The target is CpcD from Cyanophyceae: MISSFQATDAKSEVIHPLEHPAPEIQPHQETVRITVTSSPEGVKAVIHDLHSRRFAEANDWCPPVPTGKVGEVMTVLMKRVWID

The starting antibody Fv, with heavy (HC) and light (LC) chains each numbered sequentially, is: VH: EVKLHQSGAELVNPGASVKISCKAPGYLSLSPFFEWVKQRPGHGLEWIGEIRADKGTTNYNEKFKDKATFTADTSSNTAYMQLSSLTSDDSAVYYCAKGAFEYWGQGTTVTVSS VL: DIELTQSPSSMYASLGERVTITCKASQDIDNELNWFQQKPGKSPKTLIYHADTLADGVPSRFSGSGSGQDYSLIISSLEFEDMGIYYCLQLDDYPFTFGGGTKLELK

Here is the predicted structure of the unmutated complex.
């Protein structure tokens, strides 16, 4: 009889259903890594344009570093964004 | 089309304080800046200042630095402006804006009674 | 503070007319200029940002131009719904400042 498997409440898994990872999107924040790789002039142009759009301040970016390719540098911005 | 939602109208006594909220949908803009603007009849638009919600840093118009205080709650994507020591000159419509003033709230009317 | 001088302060124009409103800054503002429309009882609506970029949902009859200290908002063919007050704003340097406004009325 299945009642013998009604393992005591202590033996039956008293498992609350885990809060599922939301199958529907819930608002939350994530950290996004944004890189810009170009000539030094190209990197400066992008940073300036994003500053003028109130996306980020120039000082939010790390100092540009060489990639190892001639004439090429890269920089990084870590930004918190809302994901809906 | 109003994209930011501000708290409702306020009728307050002189010397009191009021706190206005401004909530933005998270998807609306990737900019961290919330802007505050004052409009009195016949006086046009005045920039009060801004808060960068991700860092909590602020920039105030010197004219308003002893009048307005900005805070933000990043978990709710909501900015707040508190106006203190209210006088009749503070009676106005107050707007919030997001980013490079791309999106505006509906405005909050503050009326300072006598 | 950067002063913005809008011209004219008010004007009348006919339907279908080309309208130009100007905004002169007291210094070079590097195209950091927005244009707004405000109708009675309503919040401002962004028309143009970064001097010449049309905001989403704004009719193509609106355009912006200029550089340095001199900027213009252009309505290529005036429509009835374009009546209202137009403001420029500079966001090149703190404190951000608005122009005095231009009231546009139907002739």

All structures and binding effects here are predictions from modelled interfaces, not measurements.

## Variant 1

The swaps are HC A100I, LC T53E and LC Y94K. HC A100, in CDR-H3, rests against target R54; LC Y94 grazes that arginine, and LC T53 has no stable contact. When these enter the starting design, predicted binding is essentially unchanged, so none is kept. The isoleucine spans target R53 and R54 and the glutamate pairs with R53, but the lysine puts positive charge near R54. Gains and costs may cancel.

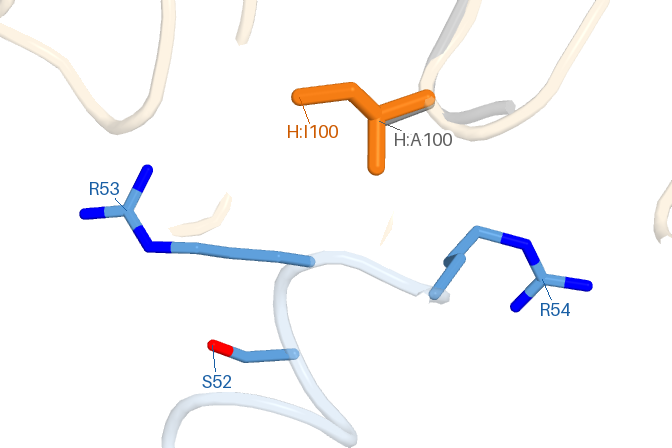
HC A100I by target S52, R53 and R54, with the old binder overlaid on the new pose (old side chain gray, new orange, target blue). In every panel, a dashed line is a polar contact in that particular model; the discussion ignores those that don't recur across predictions.

## Variant 2

HC F33Y and A100L change a CDR-H1 ring lying against target R54 and E57, and the alanine beside R54. The calculations predict weaker binding. No reliable pose emerges, so I can only suspect that the added bulk crowds the arginine.

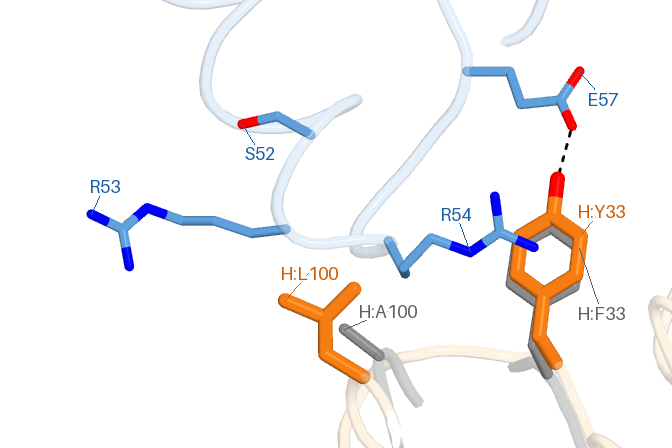
HC F33Y and A100L with target S52, R53, R54 and E57.

## Variant 3

HC F33G and A100P alter the same two neighbours of target R54. I expect much weaker binding, and the pose is uncertain. Glycine removes the ring's packing surface and proline constrains the CDR-H3 backbone; either could be responsible.

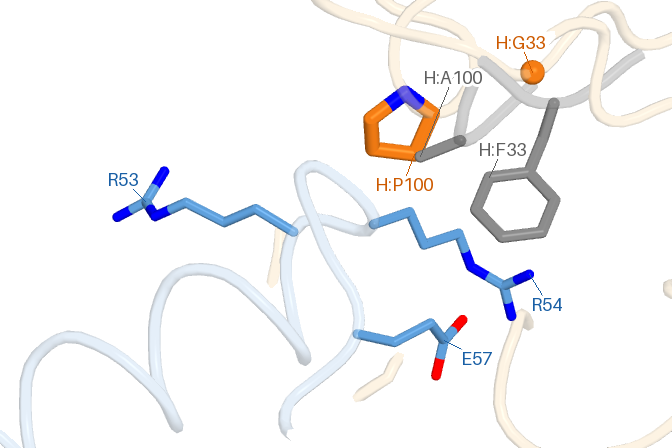
HC A100P and F33G with target R53, R54 and E57.

## Variant 4

Here the swaps are HC L30Y, P32I and G99Y. HC L30 packs against target F55 and V81 and makes a backbone hydrogen bond to K79. HC P32 skims target R54, F55 and K79, while HC G99 skims R54. This binder is predicted to underperform the working design. It has no dependable pose; three larger side chains may simply not fit.

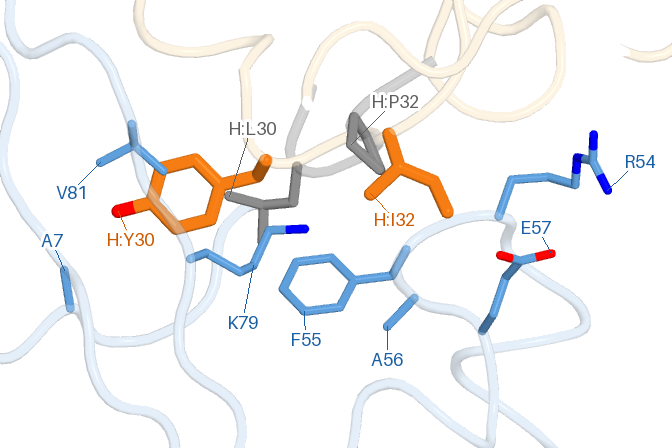
HC L30Y and P32I near target R54, F55, K79 and V81.

## Variant 5

HC Y27T, HC F33I and LC D30E replace, respectively, a tyrosine against target D84, the ring on R54 and E57, and an aspartate brushing H48. Modelled binding is impaired, with no settled pose. Losing two flat aromatic surfaces is a plausible cause.

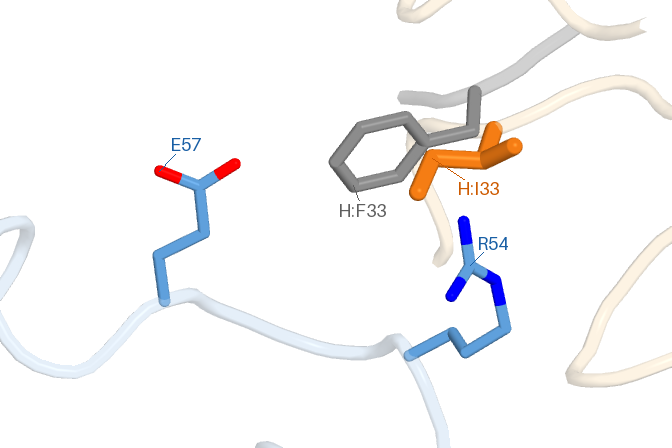
HC F33I with target R54 and E57.

## Variant 6

HC F33Y and A100L return beside target R54, joined by LC D93E at a CDR-L3 position with no lasting contact. The target should, by prediction, be bound less well than by the working design. The pose is again unresolved, and the longer acid evidently fails to rescue the pair.

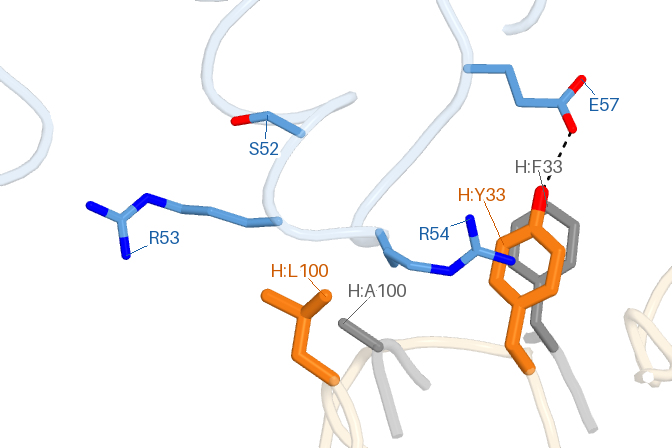
HC F33Y and A100L near target S52, R53, R54 and E57.

## Variant 7

HC F33L and A100L, both at target R54, come with HC R52K in CDR-H2, where the arginine forms salt bridges to target E57 and D60. With these introduced, predicted binding falls sharply and no pose is trustworthy. Every swap of HC F33 so far accompanies a loss, which hints that the ring matters, though it never changes alone.

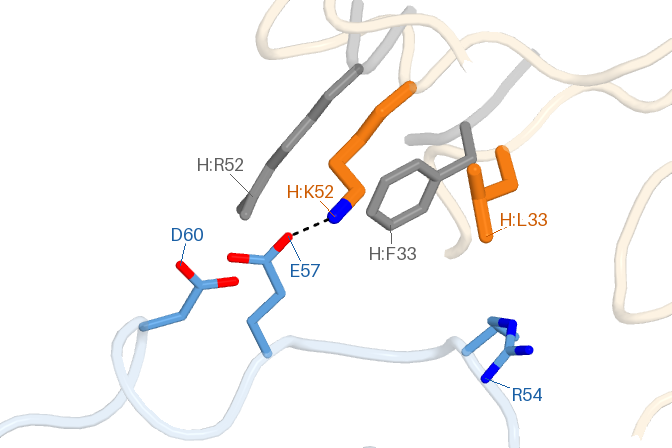
HC R52K and F33L with target R54, E57 and D60.

## Variant 8

HC G26P and S31D alter CDR-H1. The glycine brushes target W82; the serine touches target R54 and hydrogen-bonds to its backbone. The calculations predict a large loss, without a credible pose. Aspartate lacks serine's hydroxyl donor and proline may distort the loop, so an acid near an arginine need not help.

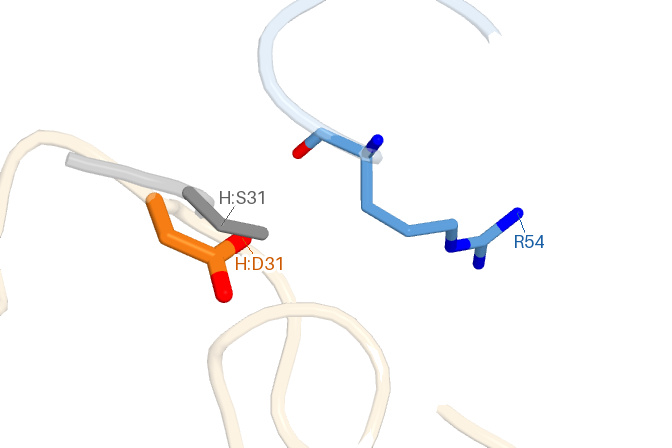
HC S31D by target R54, with the variant overlaid on the earlier design's pose.

## Variant 9

The swaps are HC E35D, HC A100I and LC E32Q. HC E35 forms a salt bridge with target R54, HC A100 packs against R54, and LC E32 against target S52. I expect stronger binding, and this becomes the working design.

The shorter acid keeps its bridge and the isoleucine covers target R53 and R54, while the glutamine only grazes S52. HC G99 gains a backbone hydrogen bond to target R54, and LC H50 now packs on R53 and bonds to the S52 backbone. A snugger fit around both arginines seems likely, though no single swap can take the credit.

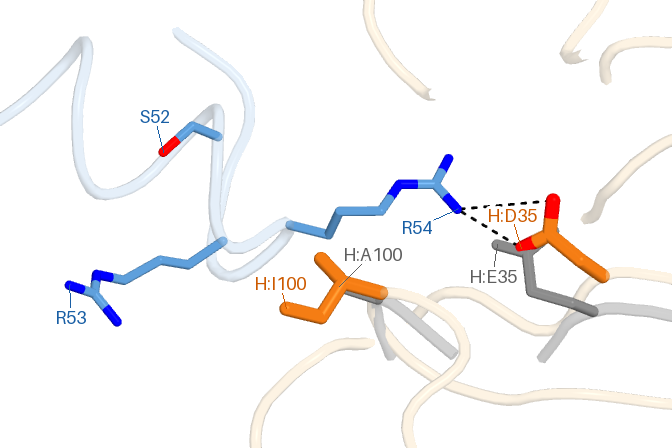
HC A100I and E35D with target S52, R53 and R54.

## Variant 10

HC D35G and E50K replace both acids that pair with target R54. This binder is predicted to fall far below the working design. The pose is indeterminate, but removing the arginine's counter-charges and adding a lysine would reasonably repel it.

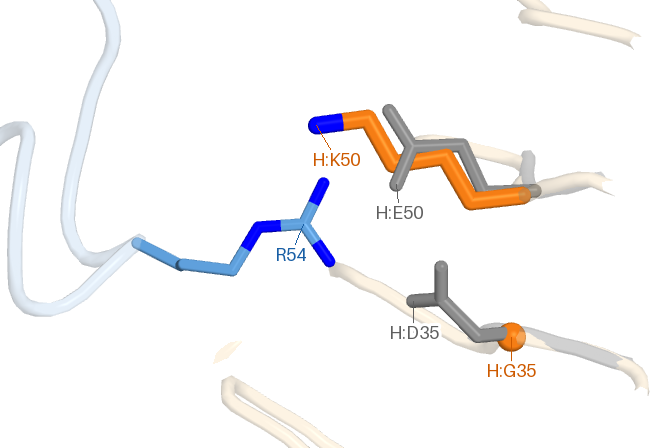
HC E50K and D35G by target R54, with the variant overlaid on the earlier design's pose.

## Variant 11

HC L30Y, HC R52K and LC D30H change the leucine on target F55 and V81, the arginine bridging E57 and D60, and the aspartate skimming H48. Computed binding is impaired. The lysine keeps both bridges and the histidine has no stable contact. The tyrosine keeps target F55 and the K79 backbone bond but loses V81, and HC Y27 leaves target D84. Poorer packing is my best explanation.

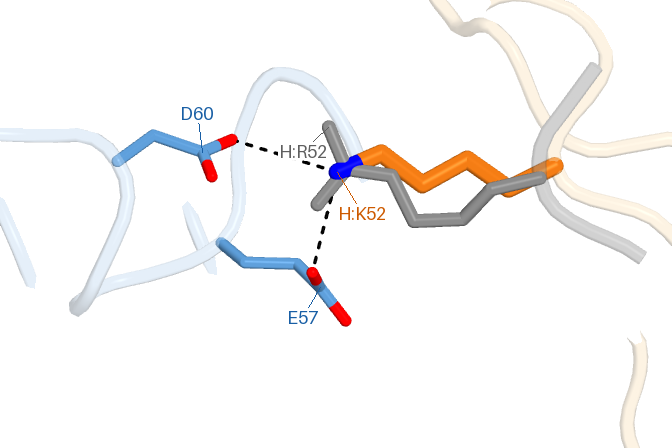
HC R52K with target E57 and D60.

## Variant 12

The swaps are LC N31D, Q32E and Y94S. LC N31 has no regular partner, LC Q32 grazes target S52, and LC Y94 now hydrogen-bonds to target R54. The target is expected to be bound less well than by the working design. The acids gain nothing and the serine loses the R54 contact, but either the added charge or the shorter side chain might be the cost.

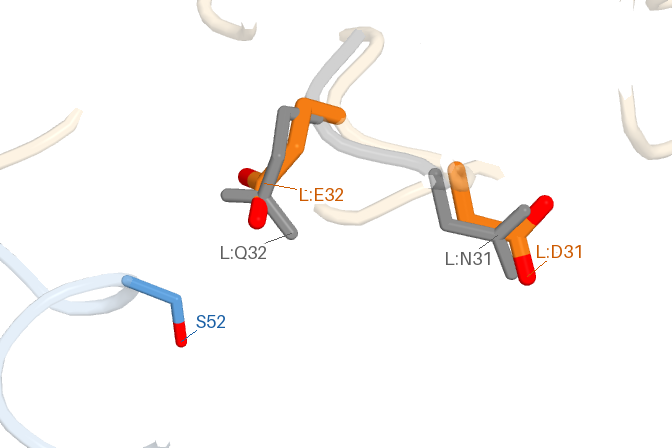
LC Q32E and N31D with target S52.

## Variant 13

HC L30M, LC T53E and LC L91M alter the leucine on target F55 and V81 and two positions without steady contacts. Once they are introduced, predicted binding improves, and all three carry forward. HC M30 preserves the leucine's packing and its backbone bond to target K79. LC E53, in CDR-L2, forms a salt bridge with target R53, and LC M91, in CDR-L3, reaches R54. Complementary charge and flexible packing around the arginines probably contribute.

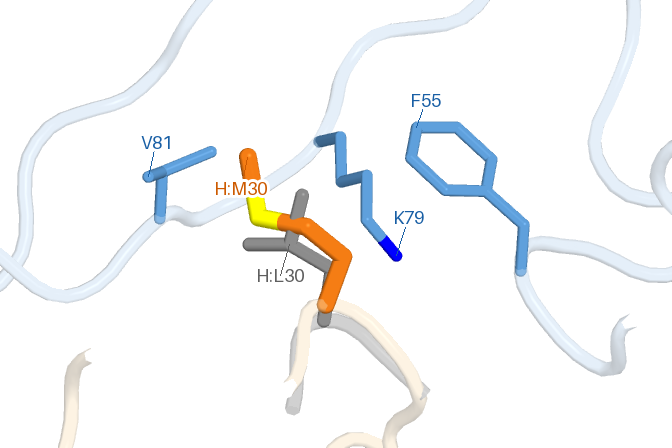
HC L30M with target F55, K79 and V81.

## Variant 14

HC F33L and G99Y replace the ring on target R54 and E57 and the glycine adjoining R54. The calculations predict much weaker binding and give no convincing pose. Leucine may cover the arginine poorly, and tyrosine may occupy space it needs.

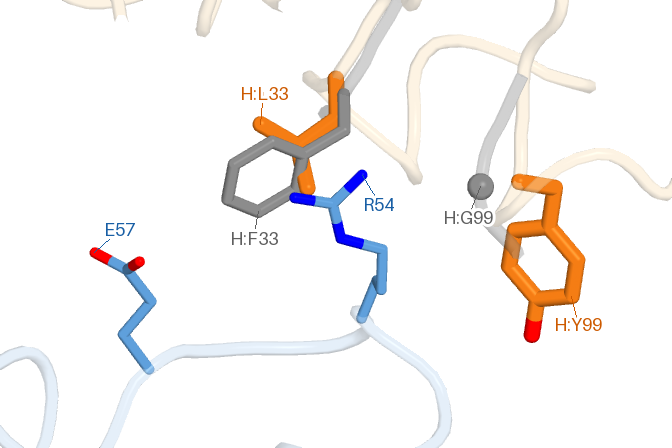
HC F33L and G99Y by target R54 and E57, with the variant overlaid on the earlier design's pose.

## Variant 15

This variant combines HC P32K, LC Q32F and LC Y94D. The proline skims target R54, F55 and K79, the glutamine skims S52, and the tyrosine bonds to R54. I expect a steep drop in binding. With the pose in doubt, one suspect is the lysine, placed among basic target residues.

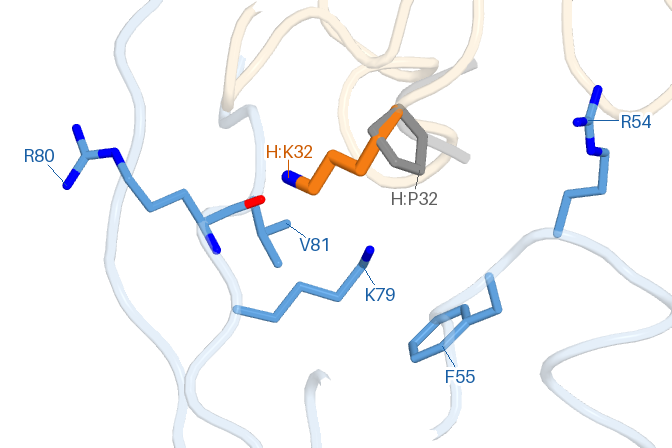
HC P32K near target R54, F55 and K79, with the variant overlaid on the earlier design's pose.

## Variant 16

HC A53T changes a CDR-H2 residue with no consistent contact, and LC Y94K removes the tyrosine bonded to target R54. This binder is predicted to outperform the working design and replaces it. The threonine finds no partner, and the lysine sits near the like charge of R54. These contacts do not explain the gain.

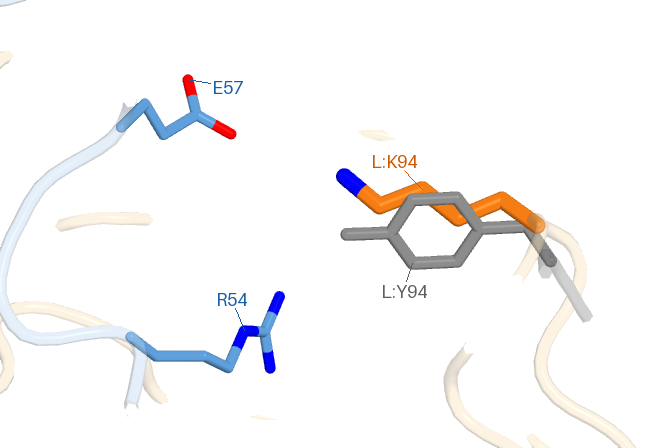
LC Y94K with target R54 and E57.

## Variant 17

The swaps are HC Y27W, LC Y49F and LC H50L. HC Y27 now only brushes target W82, and framework LC Y49 brushes R53. LC H50 packs against target S52 and R53 and bonds to the S52 backbone. Modelled binding is about the same, so the working design stays. Both new aromatics remain peripheral, and the leucine keeps the packing without the hydrogen bond, suggesting that bond is dispensable here.

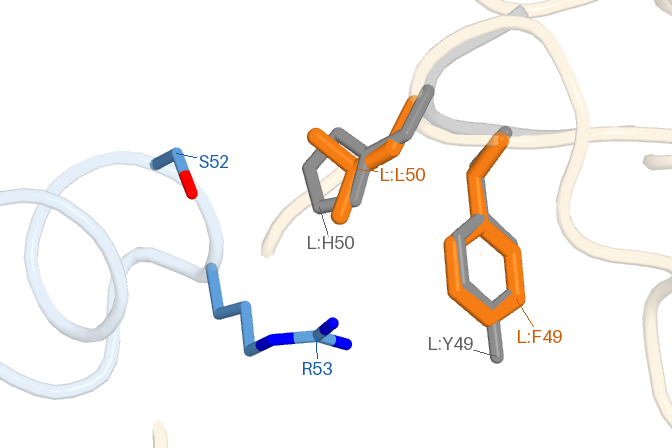
LC H50L and Y49F with target S52 and R53.

## Variant 18

HC D35L and G99L replace a salt-bridge partner and a backbone hydrogen-bond partner of target R54. The target is predicted to be bound far less well than by the working design. Both leucines merely graze R54, and HC S31 stops packing against it. HC S29 gains packing and a hydrogen bond at target W82, apparently too little to offset the lost polar contacts.

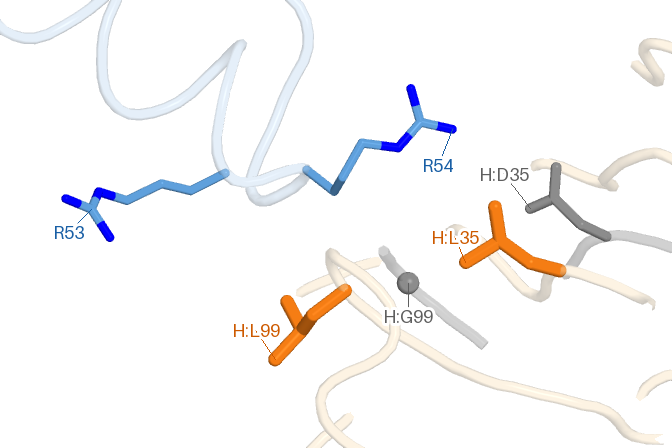
HC G99L and D35L with target R53 and R54.

## What the target wants

The best design is variant 16, carrying HC L30M, E35D, A53T and A100I with LC E32Q, T53E, L91M and Y94K. Its interface is modelled with confidence, and its predicted binding is far better than the starting design's.

Its sequence is: VH: EVKLHQSGAELVNPGASVKISCKAPGYLSMSPFFDWVKQRPGHGLEWIGEIRTDKGTTNYNEKFKDKATFTADTSSNTAYMQLSSLTSDDSAVYYCAKGIFEYWGQGTTVTVSS VL: DIELTQSPSSMYASLGERVTITCKASQDIDNQLNWFQQKPGKSPKTLIYHADELADGVPSRFSGSGSGQDYSLIISSLEFEDMGIYYCLQMDDKPFTFGGGTKLELK

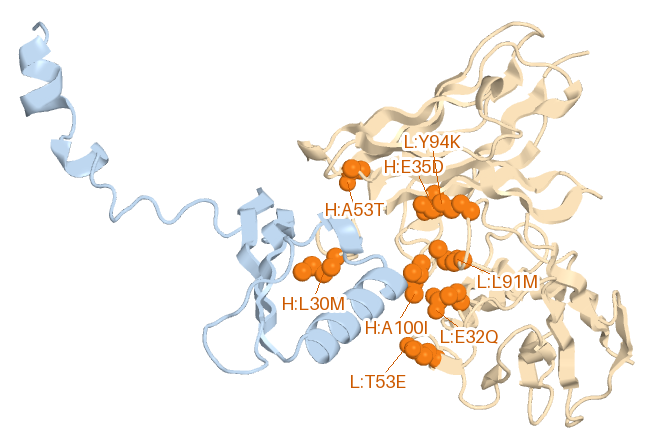
The final complex, target pale blue and binder pale orange, with side chains that differ from the start as orange spheres.

The predictions favor enclosing target R54, a loop arginine. That means acids at HC 35 and 50, hydrogen bonds from HC S31 and the HC G99 backbone, and nonpolar packing from HC F33, HC I100, LC M91 and LC F96. The neighbouring helical target R53 suits an acid at LC 53 and packing from HC 100 and LC 50.

Further out, the favored designs keep basic HC R52 against target E57 and D60, with HC K55 also at D60. They place leucine or methionine at HC 30 against target F55 and V81, and keep framework HC N77 on target W82.

The changes to avoid, on these predictions, are replacing HC F33, enlarging HC G99, putting tyrosine at HC 30, disturbing HC S31 or P32, and removing the acids around target R54. Since the swaps always come in groups, each preference remains an inference.